The target is barstar, the barnase inhibitor, from Phyllobacterium: MNDYQRTALIDCTGIYTIEEFFQRYLDSTNPRFPANFGRNLDALWDAIEGGGPGCPVDFDHLHFINLQQFVDELGGPDSPWYQALRRVAGDATEVKLTLSLGGTS

The starting binder is a nanobody: QVQLQESGGGLVQPGGSLRLSCAASGSISSYKTVGWYRQAPGKQREPVAISAIYSAPSYAEPVKGRFTISRDNAQNKVYLQMNSLKPEDTAVYYCWLYDLSRRRESWGQGTQVTVSS

Modelled complex:
């Protein structure tokens, strides 16, 4: 475990769509090659695990907060897309990815 | 962390070709990501091409179909083949390597490309 963690805090307040979710990621992390980022979960995986377009070079941890309203718009926590996001978070090893429906926790 | 030096730039007529090389001072096999940026006079440095481990190379829209990134791990080199060059491609070109596991970037010194009649 590193003694330091560089966390991007990604506040998802006010997002309603998957496109807005990825735009908030880009705005919060200012990554490399953002115009080539595919704005889907496969592209996010490639960026955080493979160093592909959209890679968040300044951070080793992405912490998404205030997801409740967005998850409700997707149809709740059992929606297929949110479940896929949770799988990405659970599988990531290079850049850690954590999700909170509420604030900092 | 390797040191990088580009070569292969120069003056070329519109429609011509150049091949840029980026020589690394040591092994690049651990770098999952390689890329090229460019900076024209009076402009910000902008991305040109990226090659990473899980996806095909990607290119900035103005260079798609004309530029090709490649790498040779055995010789510790990265390349940018530039075809059908236009005056708008005039810039200093920088190679860029990213070591994801160490969260470290390496930047080259730059090589000038000038496309003019």
């Amino acid at each position: 475990m590193n003694d330091y963690q560089r966390t991007a805090l990604i506040d998802c307040t006010g997002i309603y769509t998957i496109e807005e979710f990825f735009q908030r990621y880009l705005d919060s992390t200012n990554p490399r090659f953002p115009a080539n980022f595919g704005r889907n979960l496969d592209a996010l995986w490639d960026a955080i695990e493979g160093g592909g377009p959209g890679c968040p070079v300044d951070f080793d941890h992405l912490h998404f907060i205030n997801l409740q309203q967005f998850v409700d718009e997707l149809g709740g926590p059992d929606s297929p897309w949110y479940q896929a996001l949770r799988r990405v978070a659970g599988d990531a090893t290079e850049v850690k990815l954590t999700l909170s429906l509420g604030g900092t926790s | 962390q390797v040191q990088l030096q580009e070569s292969g730039g120069g003056l070329v007529q519109p429609g011509g070709s150049l091949r840029l090389s980026c020589a690394a001072s040591g092994s690049i096999s651990s770098y999952k990501t390689v890329g090229w940026y460019r900076q024209a006079p009076g402009k910000q440095r902008e991305p040109v091409a990226i090659s990473a481990i899980y996806s095909a190379p990607s290119y900035a829209e103005p260079v798609k179909g004309r530029f090709t990134i490649s790498r040779d791990n055995a010789q510790n080199k990265v390349y940018l083949q530039m075809n059908s060059l236009k005056p708008e491609d005039t810039a200093v070109y920088y190679c860029w390597l990213y070591d994801l596991s160490r969260r470290r970037e390496s930047w080259g010194q730059g090589t000038q490309v000038t496309v003019s009649s």

The site centers on barstar's glycine-rich stretch, G50 to P53. Around it lie the acidic D46, E49, D60 and E94, the hydrophobic F33 and V57, and the polar R32 and N36. The nanobody meets this surface with all three CDR loops and part of its framework. Numbering is sequential along each chain, with no antibody scheme.

Every structure and binding effect here is computed, and none is measured. Each candidate makes swaps in the template, the best nanobody so far, and is compared with it.

## Candidate 1

In CDR2, I53 touches barstar's G50, while S58 and Y59 meet its N36. CDR3's S101 grazes its E94. In the model, does I53V/S58R/Y59H/S101D tighten or loosen the complex?

It loosens the modelled complex. R58 reaches the target's P53, but V53 nearly loses its contact, and D101 sits close to the target's E94. Repulsion between those acids may contribute, though no swap is tested alone.

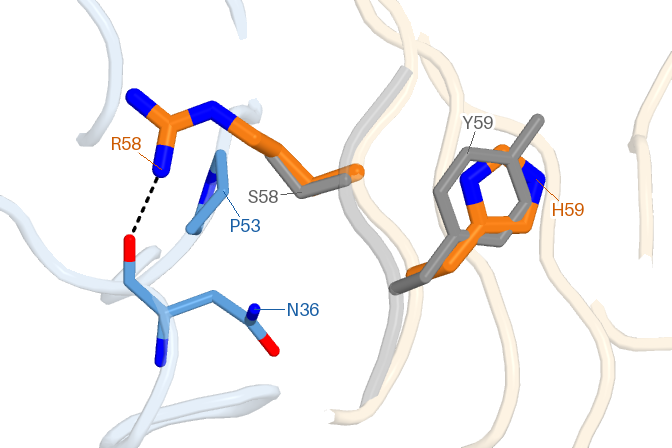
S58R/Y59H beside barstar's N36 and P53, with old side chains gray, new ones orange and target residues blue. Each close-up shows one of several predicted models, with close polar atoms joined by dashes; the text follows the consensus of the predictions, so the two can differ.

## Candidate 2

The nanobody's Y54 and L100 both rest against barstar's E49 and G50, and L100 also reaches its E94. Would dropping Y54D/L100F from the panel mean missing a better binder?

No, predicted binding falls sharply, and the nanobody cannot be reliably placed. An aspartate facing an acidic patch is a plausible cause, as is the extra bulk at 100.

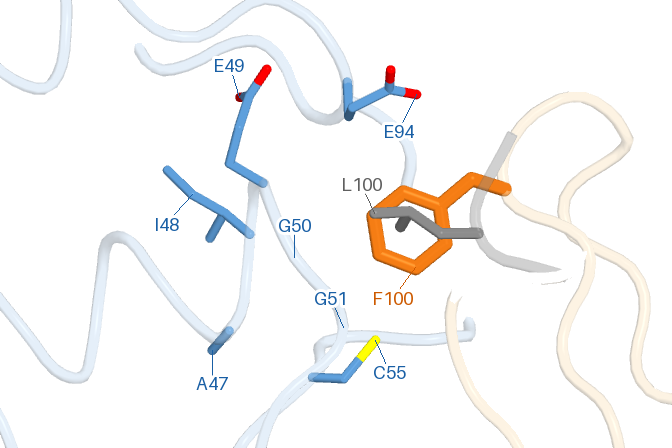
L100F near barstar's E49, G50 and E94.

## Candidate 3

The binder's S55 hydrogen-bonds to barstar's D46, S58 and Y59 contact its N36, and S101 brushes its E94. Would S55T/S58A/Y59A/S101L be a gain or a loss for binding?

A predicted loss. T55 touches the target's D46 and P53 without the hydrogen bond, A58 makes only faint contact, and L101 has no lasting partner. A59 keeps the backbone bond to barstar's N36. Losing the serine's bond or the tyrosine's ring could be responsible.

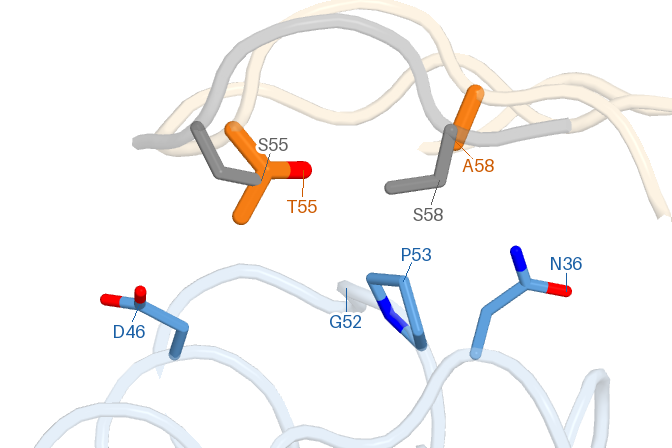
S55T/S58A near barstar's N36, D46 and P53.

## Candidate 4

The binder's Y54 lies on barstar's E49 and G50, and S58 on its N36. In CDR3, S101 hardly reaches the target and R104 has no stable contact. Does Y54F/S58A/S101P/R104E tighten or loosen the modelled complex?

It tightens the modelled complex and becomes the template. F54 adds contact with barstar's D46, A58 still meets its N36, and P101 and E104 stay peripheral. The ring may settle better without its hydroxyl, or proline may stiffen CDR3, but the credit belongs to the group.

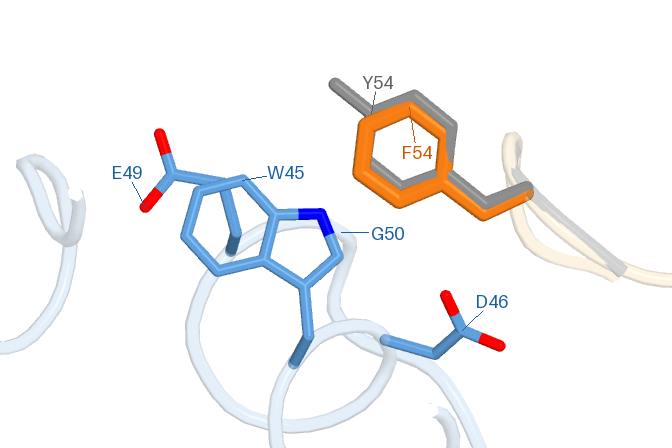
Y54F against barstar's W45, D46, E49 and G50.

## Candidate 5

CDR2's Y59 hydrogen-bonds through its backbone to barstar's N36. If we skip Y59W, do we miss a better binder?

No, binding is predicted to decline. W59 makes the same backbone bond, so the contacts don't explain the loss.

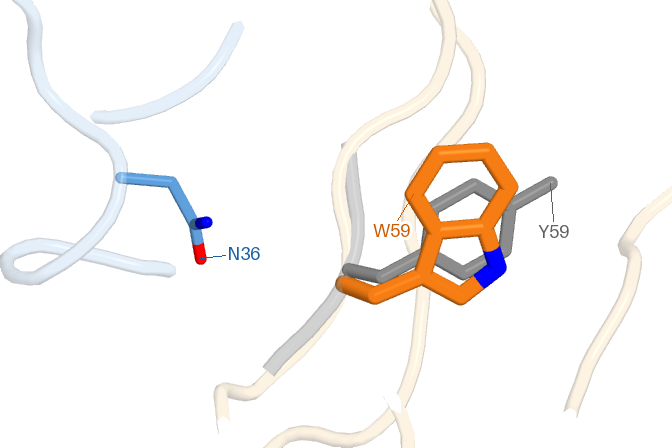
Y59W beside barstar's N36.

## Candidate 6

The nanobody's I50 nestles against barstar's F33, G52 and P53, and L100 against its E49 and E94. Is I50G/L100P a gain or a loss?

A large predicted loss. Both new residues only skim the target, although the binder's P101 now leans on barstar's E94. Removing two substantial hydrophobic side chains probably leaves the interface poorly filled.

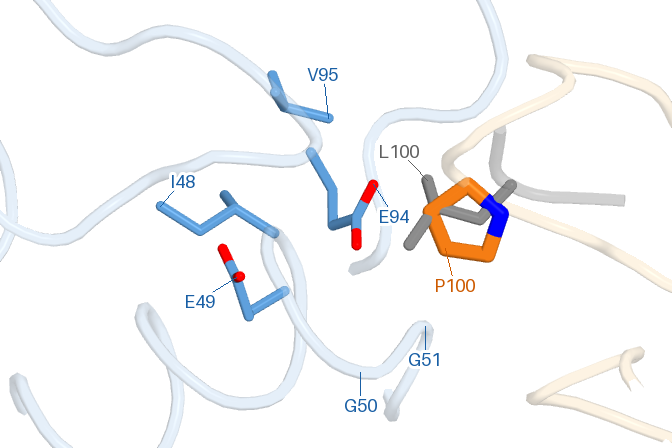
L100P near barstar's I48 to G51 and E94.

## Candidate 7

The binder's F54 covers barstar's D46, E49 and G50, while Y98 in CDR3 covers its G51, C55 and V57. In the model, is the complex tighter or looser with F54T/Y98S?

Far looser, with no dependable arrangement predicted for the pair. Small polar side chains likely cannot replace the surface these two rings provide, though their shares of the loss are unknown.

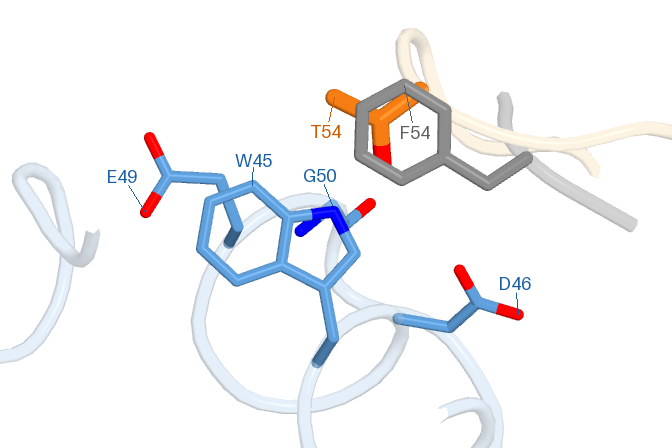
F54T beside barstar's W45, D46, E49 and G50.

## Candidate 8

CDR3's R103 forms a salt bridge with barstar's D60 in this template. Would leaving out R103M cost us a better binder?

Yes, it is predicted to bind better and becomes the template. M103 lies against the target's R6, F59 and D60, and its backbone hydrogen-bonds to that R6. A flexible, neutral side chain may approach the target's arginine more easily than another positive charge can, outweighing the lost salt bridge.

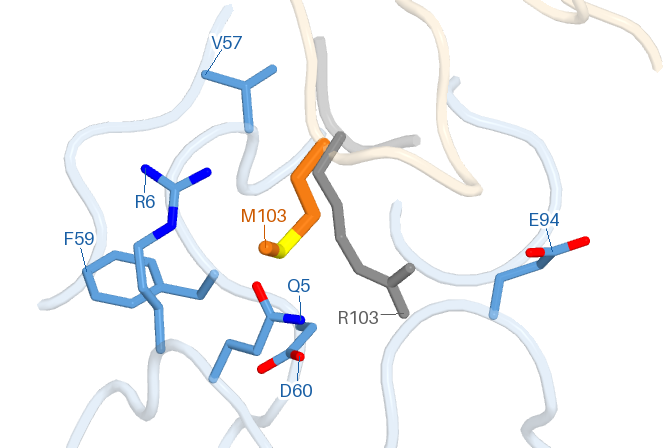
R103M among barstar's R6, F59 and D60.

## Candidate 9

The binder's F54 now touches barstar's W45, D46, E49 and G50, while P101 grazes its E94. Would F54Y/P101S be a gain or a loss?

Neither: predicted binding is about the same, and the template stays. Y54 keeps only the target's E49 and G50, while S101 hydrogen-bonds to its E94. These effects may cancel, or both may be small.

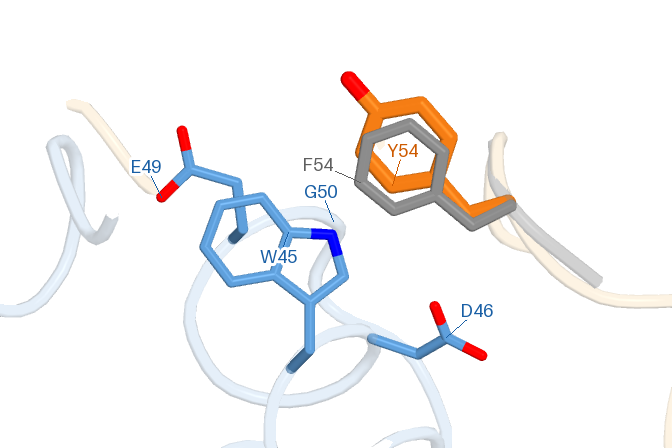
F54Y against barstar's W45, D46, E49 and G50.

## Candidate 10

The binder's F54 sits on that same helical patch, and L100 meets barstar's E49 and E94. Does F54M/L100V tighten or loosen the complex?

Neither, as modelled binding is essentially unchanged, so the template stands. M54 retains the target's E49 and G50, and V100 its E94. Elsewhere, the binder's I53 loses barstar's G50, while M103 gains its D58. Both swaps preserve hydrophobic character, which may be why they are tolerated.

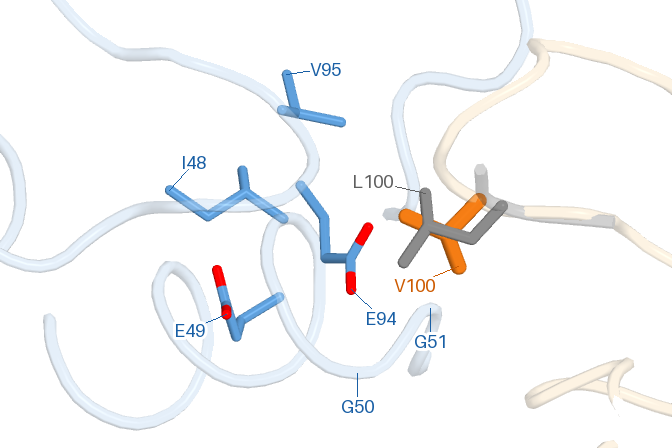
L100V near barstar's E49, G50 and E94.

## Candidate 11

CDR1's K32 hydrogen-bonds to the backbone of barstar's E49, touches its G50 and forms a salt bridge with its E94. CDR2's I53 also touches that G50. Would dropping K32I/I53R mean missing a better binder?

Yes, predicted binding improves, and this is the new template. I32 has no persistent target contact, and R53 simply keeps the contact with barstar's G50, so the contacts don't account for the gain. Arginine may suit the acidic surroundings, but neither swap is isolated.

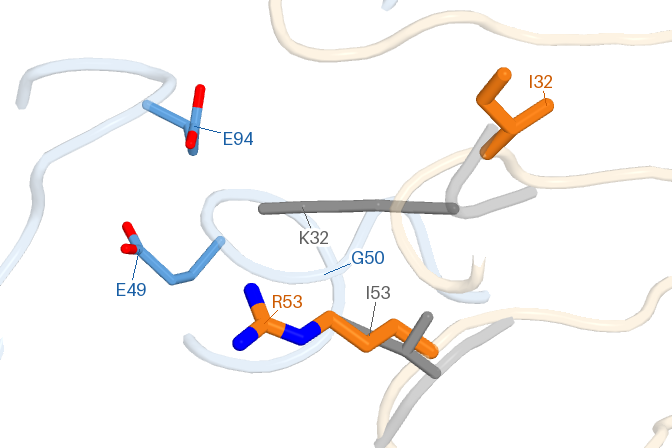
K32I/I53R near barstar's E49, G50 and E94.

## Candidate 12

The binder's F54 and L100 flank barstar's E49 and G50, Y98 spans its G51, C55 and V57, and P101 brushes its E94. Is F54V/Y98M/L100F/P101G a gain or a loss?

A large loss in the model. V54 scarcely reaches the target, M98 keeps only its V57, and G101 has no regular partner. F100 moves onto barstar's G51 and C55, while the binder's Y31 picks up its E49, G50 and E94. That rearrangement apparently cannot make up for the packing lost at 54 and 98.

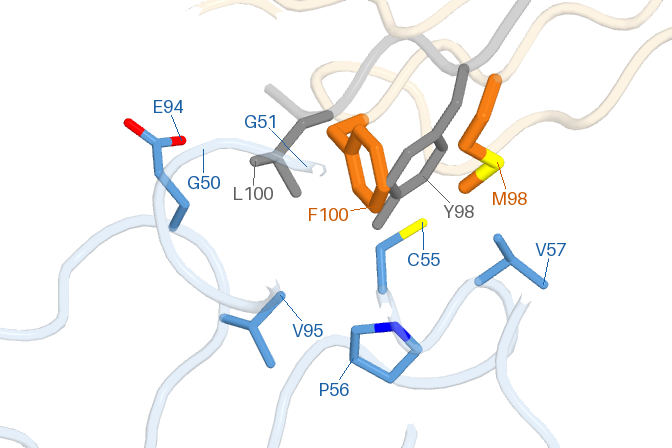
Y98M/L100F near barstar's G51, C55, V57 and E94.

## Candidate 13

CDR2's A52 lightly touches barstar's G50 to G52, and F54 rests on its D46, E49 and G50. In the model, does A52E/F54V tighten or loosen the complex?

It loosens the modelled complex greatly, leaving no trustworthy placement. Glutamate may crowd the glycine stretch and bring unwelcome negative charge, while valine offers less reach than the ring it replaces.

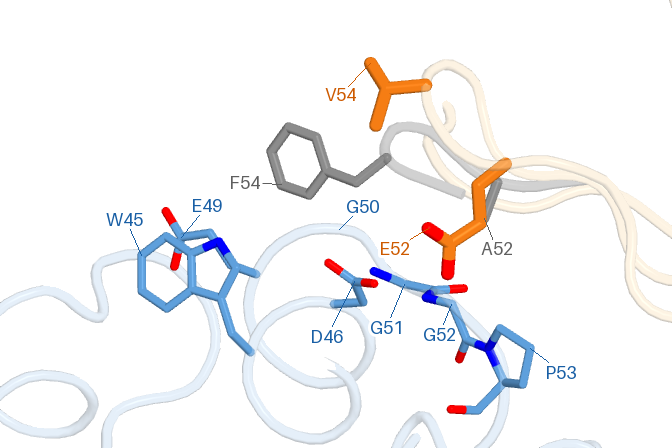
A52E/F54V laid onto the template's pose, near barstar's D46 and E49 to P53.

## Candidate 14

CDR2's A58 sits against barstar's N36. Would we overlook a better binder by skipping A58V?

No, computed binding weakens. V58 keeps that contact and adds the target's P53, as arginine did in candidate 1. Space here may be limited, so an extra contact need not mean a better fit.

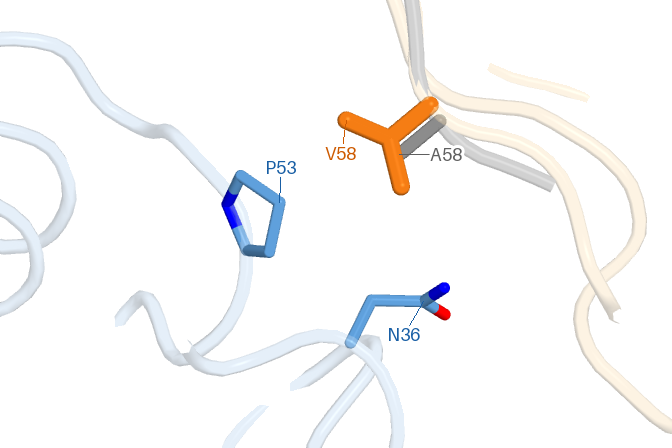
A58V beside barstar's N36 and P53.

## Candidate 15

CDR1's T33 touches barstar's G51 and hydrogen-bonds to its backbone. Would T33L be a gain or a loss?

A large predicted loss, and the model finds no convincing way to seat the nanobody. Leucine lacks threonine's hydroxyl and needs more room, so it probably both removes the bond and obstructs a close approach.

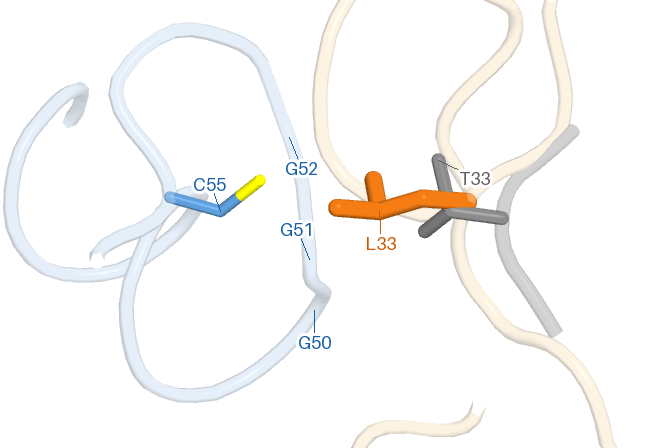
T33L laid onto the template's pose, beside barstar's G50 to G52 and C55.

## Candidate 16

CDR2's I50 bridges barstar's F33, G52 and P53. Does I50V make the modelled complex tighter or looser?

Looser, by prediction. V50 reaches only the target's F33. Isoleucine's one extra carbon seems to be what lets it span the patch, which also fits the result with glycine in candidate 6.

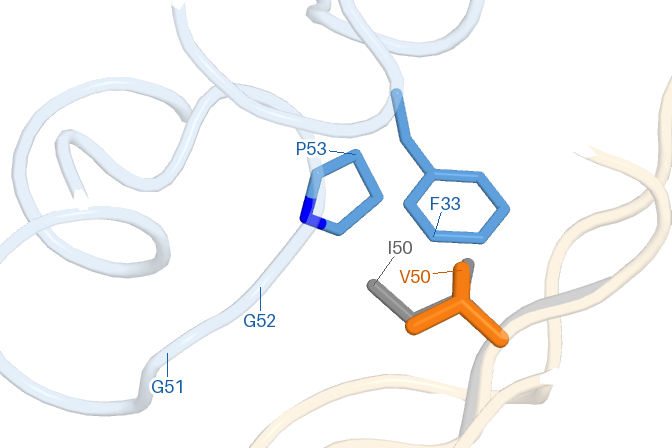
I50V against barstar's F33, G52 and P53.

## Candidate 17

CDR3's Y98 lies over barstar's G51, C55 and V57, and L100 over its E49, G50 and E94. Would cutting Y98D/L100Y from the panel forfeit a better binder?

No, expected binding drops steeply. D98 forms a salt bridge with the target's R32, Y100 meets its E49 and G51, and the nanobody shifts. The binder's R53 gains a salt bridge to barstar's D46, but T33 loses its hydrogen bond, and the binder's Y37 and I50 lose barstar's F33 and P53, respectively. The new charge pairs seem a poor trade for the original fit.

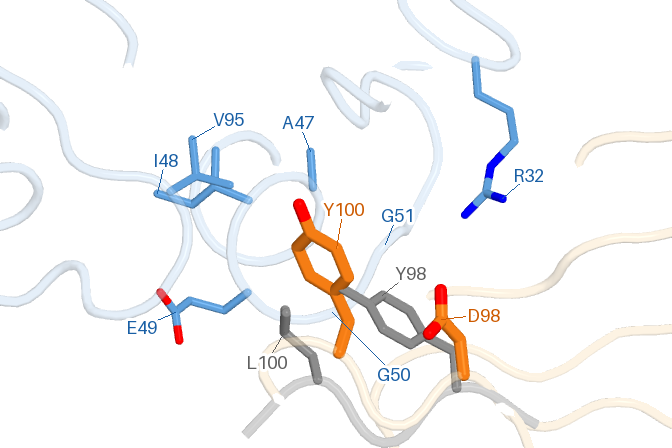
Y98D/L100Y near barstar's R32, E49 and G51, with the old binder laid onto the new pose.

## Candidate 18

The binder's T33, Y98 and L100 surround barstar's E49 to G51. CDR3's E105 pairs with the target's R32, touches its V57 and lies near its like-charged D58. Is T33P/Y98H/L100F/E105D a gain or a loss?

A large computed loss. P33 lacks the hydrogen bond to barstar's G51, H98 keeps only its V57, and F100 moves onto its G51 and C55. D105 retains the salt bridge, but the binder's I50, W96 and M103 all shed contacts. The missing bond and disturbed packing are likely contributors.

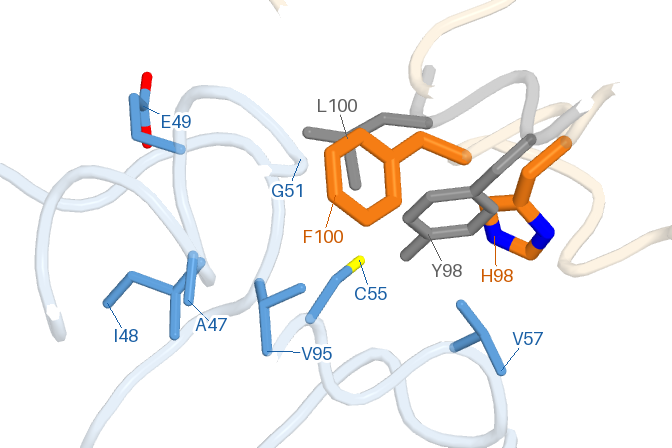
Y98H/L100F near barstar's G51, C55 and V57.

## What barstar wants

The best design is candidate 11, predicted to bind far better than the start: QVQLQESGGGLVQPGGSLRLSCAASGSISSYITVGWYRQAPGKQREPVAISARFSAPAYAEPVKGRFTISRDNAQNKVYLQMNSLKPEDTAVYYCWLYDLPRMEESWGQGTQVTVSS

It carries K32I/I53R/Y54F/S58A/S101P/R103M/R104E, and its interface is modelled with confidence.

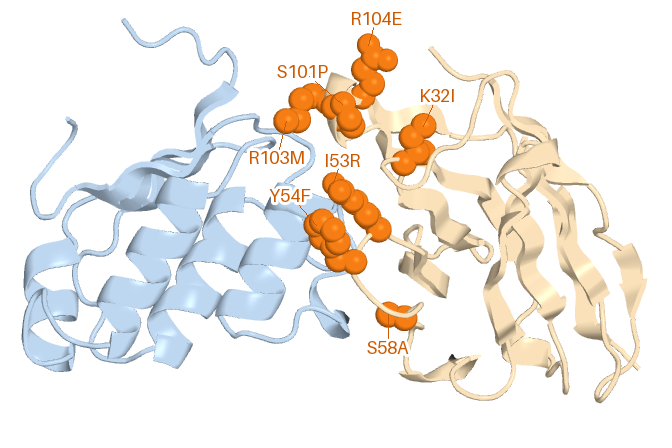
The final complex, with barstar pale blue, the nanobody pale orange and side chains that differ from the start as orange spheres.

The predictions favor a close fit around barstar's glycine stretch. On the nanobody, that means threonine at 33 to bond with the target's backbone, isoleucine at 50 for reach, a small residue at 58 and tyrosine kept at 59. At 103, neutral methionine is favored over arginine, the only gain traced to a single swap.

Evidence from grouped swaps is less direct. It favors an aromatic or long hydrophobic side chain at 54, tyrosine at 98, leucine or valine at 100, and the I32/R53 pair. The binder's Y37, P47, W96 and E105 complete the interface around barstar's R32 and F33, though none is tested alone.

The predictions argue against extra bulk at 33 and 58, and against shortening 50. Short side chains at 54 or 98, aromatics or proline at 100, and new acids facing the acidic site also appear only in designs predicted to bind worse. A new salt bridge is unlikely to pay if it disturbs the central fit.